A minibinder against a helix-turn-helix protein from Flavobacteriales

The surface covered by this binder was a patch of helices and loops on a helix-turn-helix domain-containing protein from Flavobacteriales. It offered exposed backbone, a cluster of hydrophobic side chains and several acidic residues. All the structures and binding outcomes described here came from a model, and none was measured.

The target sequence was: MLRIKEILKEHGKTQIDLANELSVTPIGLNKMINGNPTLETLQKIATVLNVEVVDLFTHKNNDEIETIYALREGSYVPVGELKKSK

The starting binder, 91 residues long, was: SPNGPLGHYRVGAVKLRRDSPDALTANIYMFVDRDEAADSLRAIEKHRRELTDFARAVRRGVERRYGKRVTVIFYFRTAKGEPLPTQIIVN

Modelled complex:
């Protein structure tokens, strides 16, 4: 799911505000937010919200187990996967 | 459709993967708006420049946000969900 609702809250805007700026109906916007928007639509949303396209998606990989680059460099001792916190 | 070239591609998922302390890969999974694989592959080739430019813009944005080297990979499926054997990779 897209992060658009969170970004709108951070900017003090509503989905209706965003729909107006994009010249789409509120129903049309709601379908985009809950569905699979096109690259063109994502560019427009990112521009209007003054964010990068990637920011429109779910969270960064901060909570994922960090995969150490063993195969690419081949010489690393397997350190396992370290949980990245904070 | 009255959309530009990028209007033919819907994003299904975005996954950021940490490759190393200094490197990320952004995997972006998309649906082409064509039912058949041959039509989809033709569309991707027709729009390759626009898709690659978009991937480069995503790479730059992710690089700015995380301060890391970024590879962006676009994966494609038909509108019906059939995986396509082509990718766009920028690094």
């Amino acid at each position: 799911m897209l992060r658009i609702k969170e970004i709108l809250k951070e900017h003090g805007k509503t989905q209706i505000d965003l729909a107006n700026e994009l010249s789409v109906t509120p129903i049309g916007l709601n379908k985009m937010i809950n569905g699979n928007p096109t690259l063109e639509t994502l560019q427009k949303i990112a521009t209007v919200l003054n964010v990068e396209v990637v920011d429109l998606f779910t969270h960064k990989n901060n909570d994922e187990i960090e995969t150490i680059y063993a195969l690419r460099e081949g010489s690393y001792v397997p350190v396992g996967e370290l949980k990245k916190s904070k | 459709s009255p959309n530009g070239p990028l209007g033919h591609y819907r994003v299904g998922a975005v996954k950021l993967r940490r490759d190393s302390p200094d490197a990320l890969t952004a995997n972006i999974y998309m649906f082409v708006d064509r039912d058949e694989a041959a039509d989809s592959l033709r569309a991707i080739e027709k729009h390759r420049r626009e898709l690659t430019d978009f991937a480069r813009a995503v790479r730059r944005g992710v690089e700015r946000r995380y301060g890391k080297r970024v590879t962006v990979i676009f994966y494609f499926r038909t509108a019906k969900g059939e995986p396509l054997p082509t990718q766009i990779i920028v690094n």

At the outset, the binder's opening loop and first strand ran along target residues Asn36 to Glu40, forming backbone hydrogen bonds. Its helix lay against target Leu39, Gln43, Val53 and Val54, with salt bridges to Glu52 and Asp55. Each new design was made by mutating the best binder so far, which I will call the working design.

The first design combined F54S and V58F, and predicted binding was stronger. On the binder's helix, Phe54 had rested against target Leu39, Gln43 and Val53, whereas serine offered just a hydrogen bond to Gln43. One turn along, Phe58 reached target Val53 and Val54, where valine had made no lasting contact. The binder shifted, and its Phe74 replaced Tyr9 and Met30 against target Leu39. The new ring probably outweighed the lost one, and this became the working design.

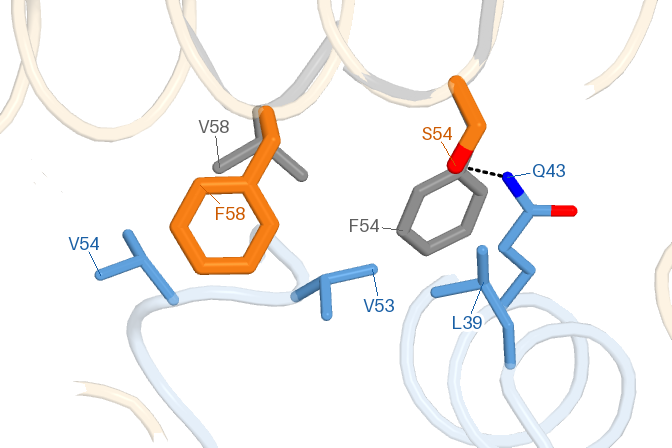
F54S and V58F are shown near target Leu39, Gln43, Val53 and Val54, with old side chains gray, new ones orange and target residues blue. Only one of the repeated predictions is pictured each time, with dashes for its possible hydrogen bonds; some don't hold up in repeat predictions, and the text doesn't count them.

With P2N and K15Y, the binder was far less likely to bind, by the model. In its opening loop, Asn2 formed hydrogen bonds to target Thr38 and Thr41, where proline had only grazed Glu40. Binder Tyr15 brushed target Glu66 and Thr67, and the pose moved. These added contacts did not explain the decline, and neither mutation was kept.

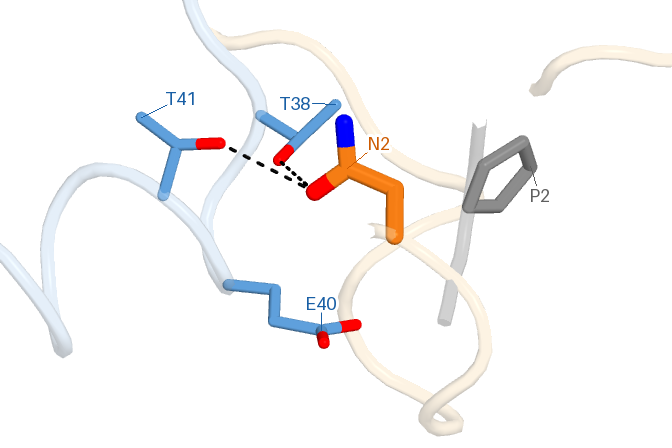
P2N is shown with target Thr38, Glu40 and Thr41.

Next came R18K and S54F, a pair computed to be favorable. The restored Phe54 again met target Leu39, Gln43 and Val53. Binder Tyr9 and Met30 returned to Leu39, and Phe58 extended to target Phe57, although a few other contacts lapsed. On the first strand, Lys18 lacked the arginine's close approach to the similarly charged target Lys84. Having two rings over the hydrophobic patch seemed the likelier benefit, and both mutations were carried forward.

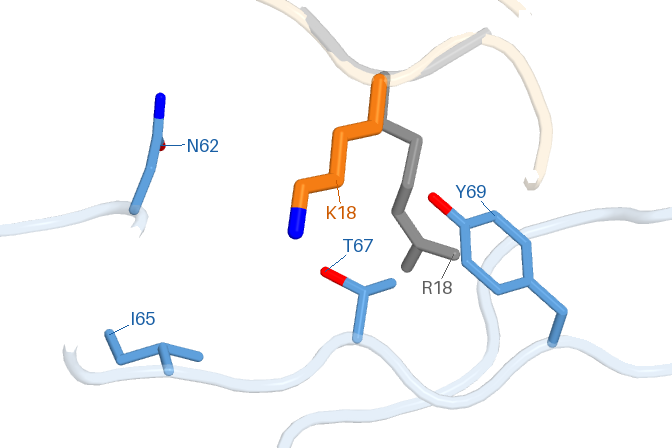
R18K is shown with target Asn62, Ile65, Thr67 and Tyr69.

V14G and L16E, both in the first strand, made predicted binding much weaker. Binder Val14 had leaned on target Phe57, while Leu16 had only skimmed Asn62. The model could not place the variant reliably, so its contacts were unknown. Glycine may have both removed a hydrophobic contact and loosened the strand. The working design stood.

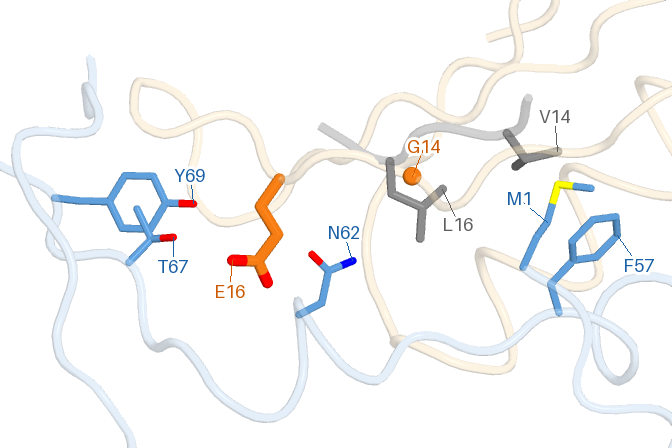
V14G and L16E are overlaid on the earlier pose, beside target Met1, Phe57, Asn62, Thr67 and Tyr69.

The design carrying R10Q and R65E was inferior by the score and was set aside. Gln10 preserved the hydrogen bond to the backbone of target Asn36, but neighboring binder Val11 lost its own bond to that residue. Glu65 still hydrogen-bonded to target His59, without the arginine's packing. Giving up two positive charges may also have suited this partly acidic site poorly.

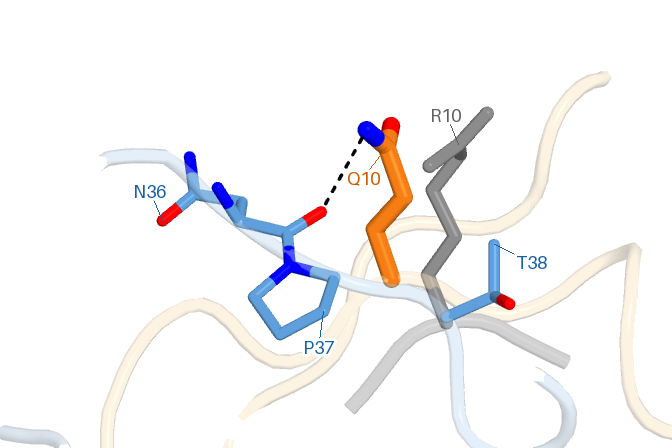
R10Q is shown with target Asn36, Pro37 and Thr38.

N3D with R59A was predicted to be neutral. In the binder's loop, Asn3 had made only glancing contact with target Glu40. Aspartate gained a salt bridge to target Lys44 but pressed its negative charge against Glu40, so attraction and repulsion perhaps canceled. Binder position 59 had no stable partner either way, and the working design was unchanged.

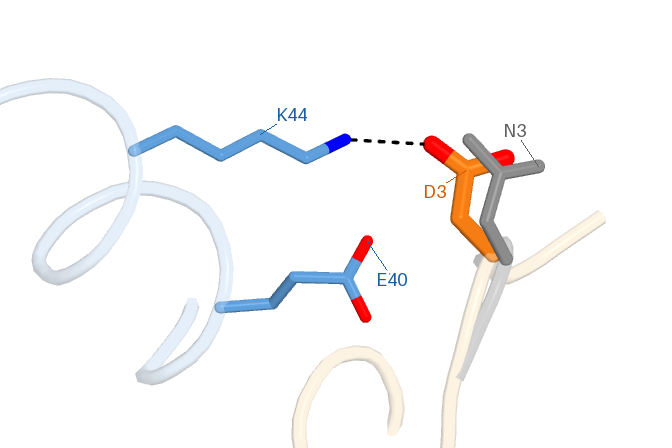
N3D is shown with target Glu40 and Lys44.

P21D and F54V together were computed to be strongly unfavorable. Binder Val54 still reached target Leu39, but no longer Gln43 or Val53, and Asp21 lost the proline's contact with target Tyr69. The binder settled differently and picked up contacts elsewhere. Valine was plausibly too short to fill the ring's place, though the loop mutation could have contributed. Both were dropped.

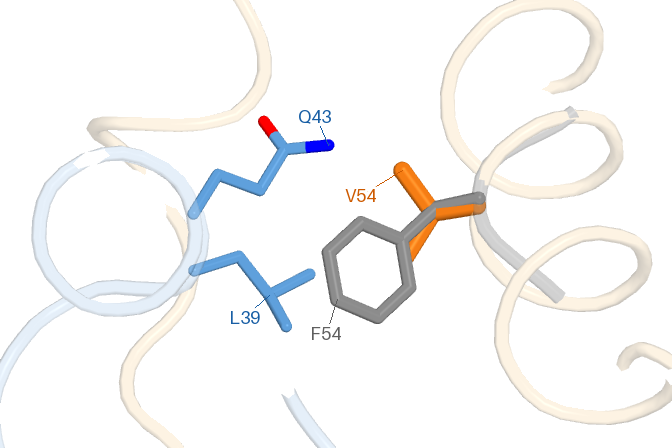
F54V is shown with target Leu39 and Gln43.

After K18R and H47D, predicted binding was about the same, despite a shift in pose. Binder residue 18 traded faint contacts with target Ile65 and Thr67 for one with Asp63, and helix position 47 stayed out of steady contact. Neither was adopted, but the result suggested that the earlier gain owed more to Phe54 than to Lys18.

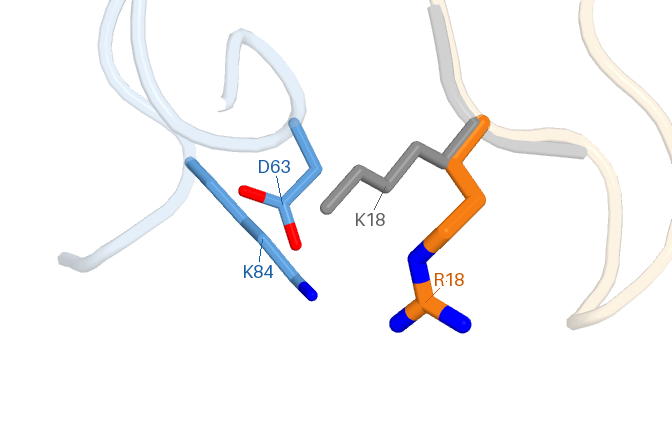
K18R is shown with target Asp63 and Lys84.

A design with A13S and F54H was far inferior by the score and was discarded. Binder His54 kept target Leu39 and Gln43 but lost Val53, and in the altered pose binder Phe58 left target Phe57. Ser13 gave up only a slight touch on target Met1. A smaller, more polar ring was probably a poor match for this greasy surface.

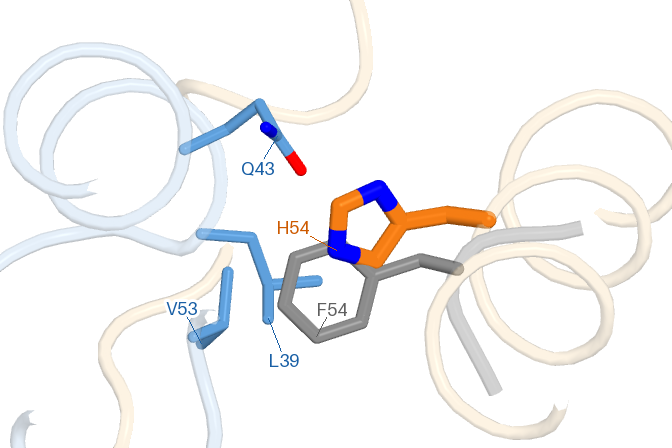
F54H is shown with target Leu39, Gln43 and Val53.

The pair D19F and F58V was predicted to be deleterious. Returning binder position 58 to valine removed its contacts with target Val53, Val54 and Phe57, and the pose changed. On the strand, Phe19 gained a backbone hydrogen bond to target Tyr69, apparently too little to compensate. The working design took neither mutation.

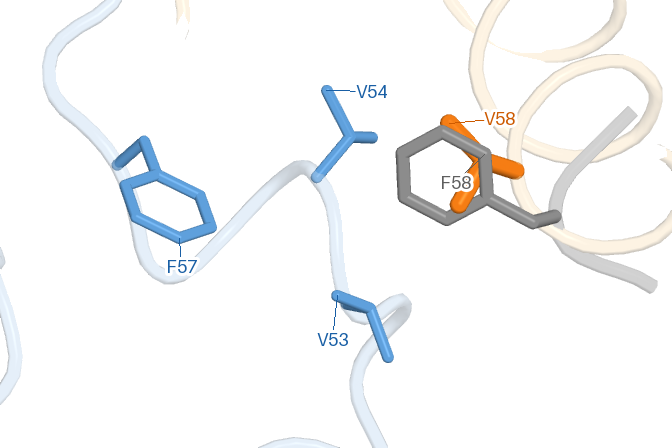
F58V is shown with target Val53, Val54 and Phe57.

P21V and L51Y left the binder much less likely to bind, by the model, and were not retained. Val21 lost the contact with target Tyr69, while Tyr51 on the helix pressed against target Leu39, which leucine had hardly reached. The binder moved, losing hydrogen bonds from its Gly4 to target Glu40 and its Tyr9 to Leu39, though its Leu6 gained one. The bulky tyrosine may have crowded this region.

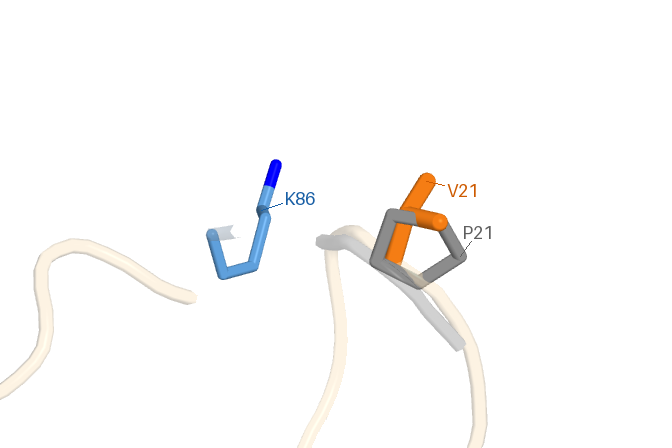
P21V is shown with target Lys86.

M30L and V62L gave a design that was superior by the score. On the binder's second strand, Leu30 sat against target Leu39 as methionine had. On the helix, the longer Leu62 made full contact with target Val54, which valine had by then only grazed. A closer hydrophobic fit was a reasonable explanation, though neither mutation was tested alone. Both entered the working design.

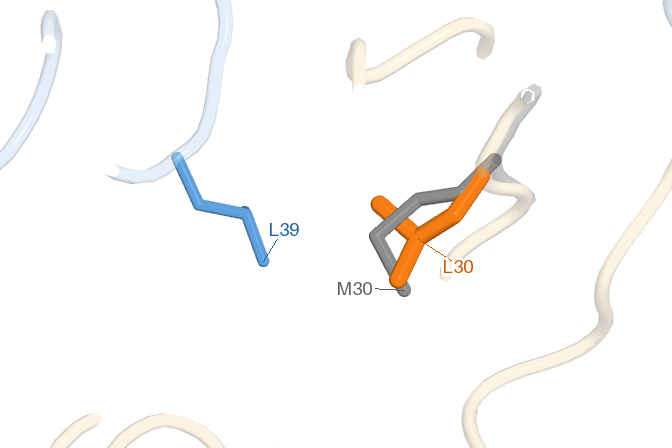
M30L is shown with target Leu39.

In the opening loop, L6P and G7Q were computed to be highly unfavorable, and both were rejected. Binder Leu6 had nestled against target Leu39 and Glu40 and shared a backbone hydrogen bond with Glu40, while Gly7 lay lightly against Thr38 and Glu40. No dependable pose emerged for the variant. Proline lacks an amide hydrogen and glutamine is less flexible in its backbone than glycine, so either could have distorted the loop.

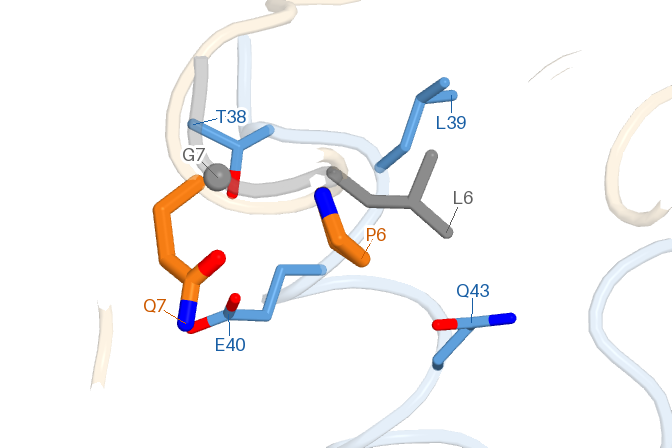
L6P and G7Q are overlaid on the earlier pose, beside target Thr38, Leu39, Glu40 and Gln43.

With L6K and L30Y, predicted binding was far weaker. Both binder leucines had touched target Leu39, and the model found no convincing placement once they were replaced. A charge and a large polar ring presumably fitted badly around that hydrophobic side chain. The leucines stayed.

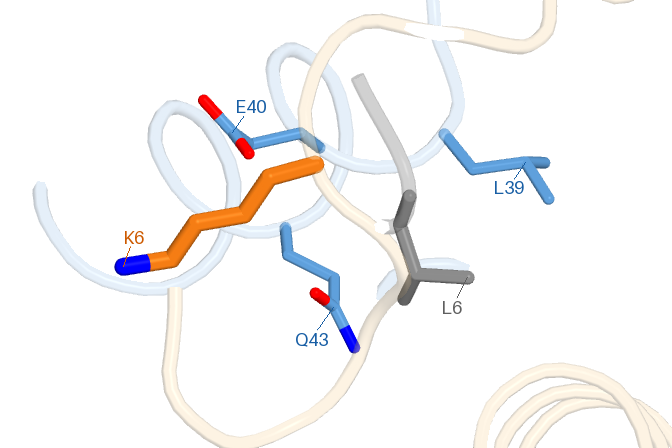
L6K is overlaid on the earlier pose, beside target Leu39, Glu40 and Gln43.

L16F and L62K came out about level by the score. Binder Phe16 went from a marginal contact to lying on target His59, with a backbone hydrogen bond to Asn61. Lys62 still met target Val54, probably through its hydrocarbon stem, and bonded to His59. As the pose shifted, however, binder Phe58 lost target Val53. Gains and losses may have balanced, and the working design remained.

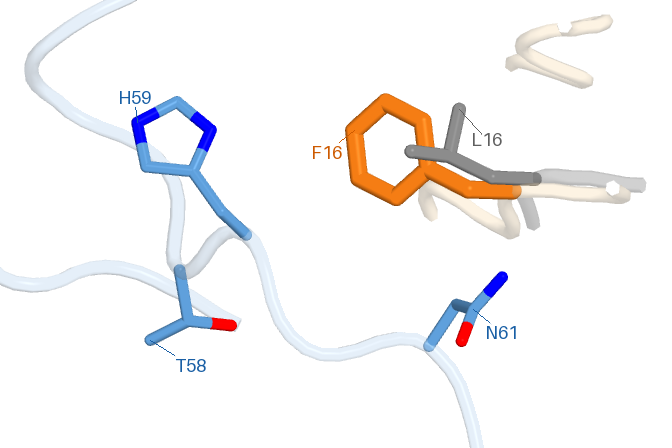
L16F is shown with target Thr58, His59 and Asn61.

P2N was then paired with L30F, and the result was predicted to be deleterious. Binder Asn2 again bonded to target Thr38 and Thr41, and Phe30 kept the contact with target Leu39. The contacts offered no clear cause, though losing proline's rigidity or enlarging residue 30 might have carried a cost. The pair was left behind.

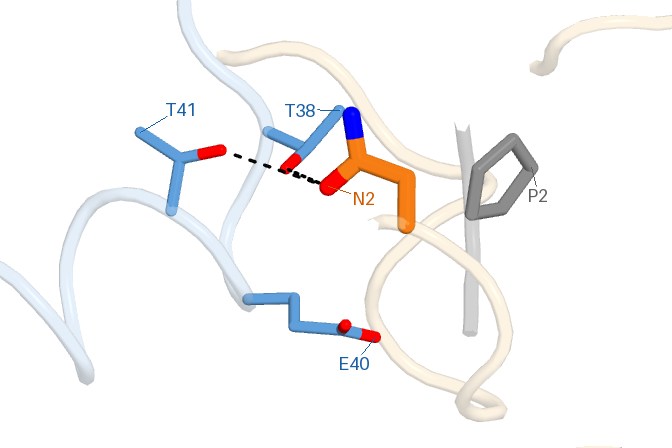
P2N is shown in this design beside target Thr38, Glu40 and Thr41.

G12R and F31E left the binder about as likely to bind, by the model. Arg12 lay against target Asn36, which glycine had scarcely touched, and binder Val14 gained a backbone hydrogen bond to target Asn61. Second-strand position 31 made no lasting contact in either form. The extra contacts brought no evident advantage, and the mutations were not kept.

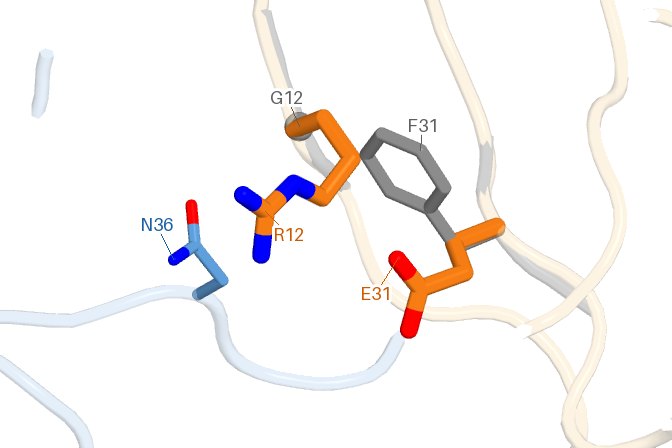
G12R and F31E are shown with target Asn36.

Y9L with R77L was much inferior by the score and was not adopted. Binder Leu9 kept both the packing and the backbone hydrogen bond with target Leu39, and third-strand position 77 had no steady partner before or after. The binder shifted, exchanging its Gly4 bond to target Glu40 for one from Leu6 to target Leu39. Such modest changes did not account for so large a drop.

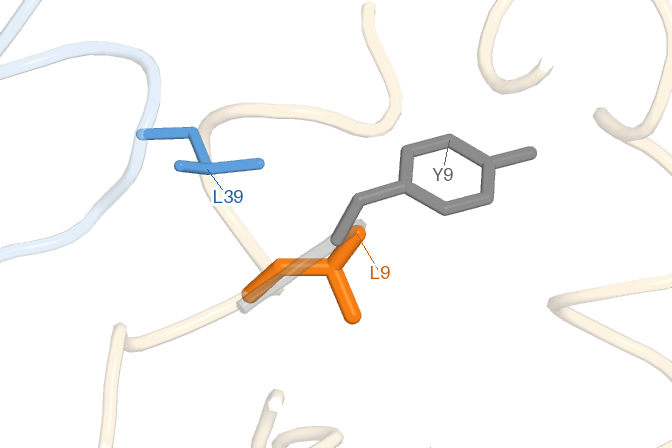
Y9L is shown with target Leu39.

A13L and L51R made predicted binding markedly weaker, so the working design held. Binder position 13 had no stable contact either way, and Arg51 lost only the leucine's faint touch on target Leu39 as the pose moved. The contacts explained little, but both arginine and the earlier tyrosine may have disturbed how the helix sat.

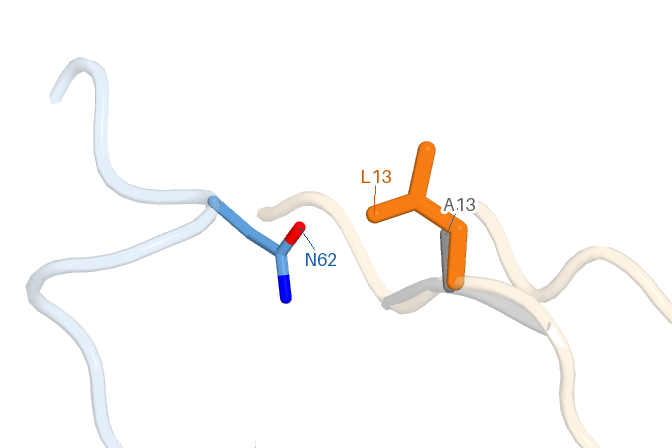
A13L is shown with target Asn62.

The best design overall was therefore the one made with M30L and V62L. It differed from the start by R18K, M30L, V58F and V62L, was far superior to it by the score, and had a confidently predicted interface.

Its sequence was: SPNGPLGHYRVGAVKLRKDSPDALTANIYLFVDRDEAADSLRAIEKHRRELTDFARAFRRGLERRYGKRVTVIFYFRTAKGEPLPTQIIVN

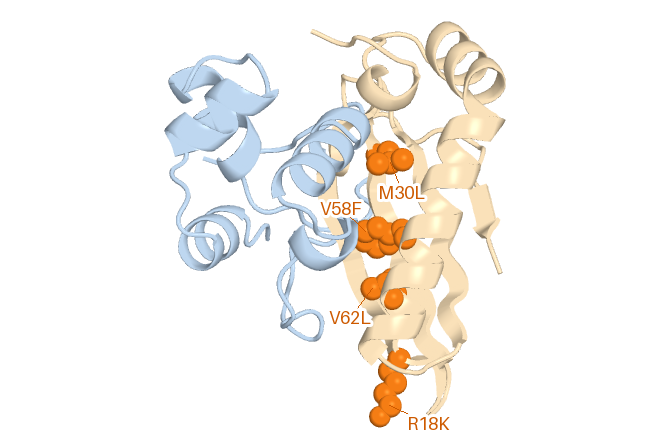
The whole final complex is shown with the target pale blue, the binder pale orange and side chains that differ from the start as orange spheres.

Taken together, the predictions favored hydrophobic cover for target Leu39, Val53, Val54 and Phe57. The binder supplied it with phenylalanines at 54 and 58, leucines at 6 and 30, Tyr9, and valines at 11 and 14. Position 62 seemed to suit a side chain long enough to reach target Val54, whether leucine or lysine. Binder Gly4, Leu6, Tyr9, Arg10 and Val11 hydrogen-bonded along target Asn36 to Glu40, while binder Arg64 and Arg65 paired with target Glu52 and Asp55.

Because mutations came in pairs, lessons about single positions remained inferences. With that caution, the predictions argued against shrinking either phenylalanine, placing charge or extra bulk around target Leu39, stripping the side chain from binder Val14, or replacing binder Pro2 or Pro21. They favored an undisturbed loop and strand beside a closely fitted hydrophobic patch over extra polar contacts at the rim.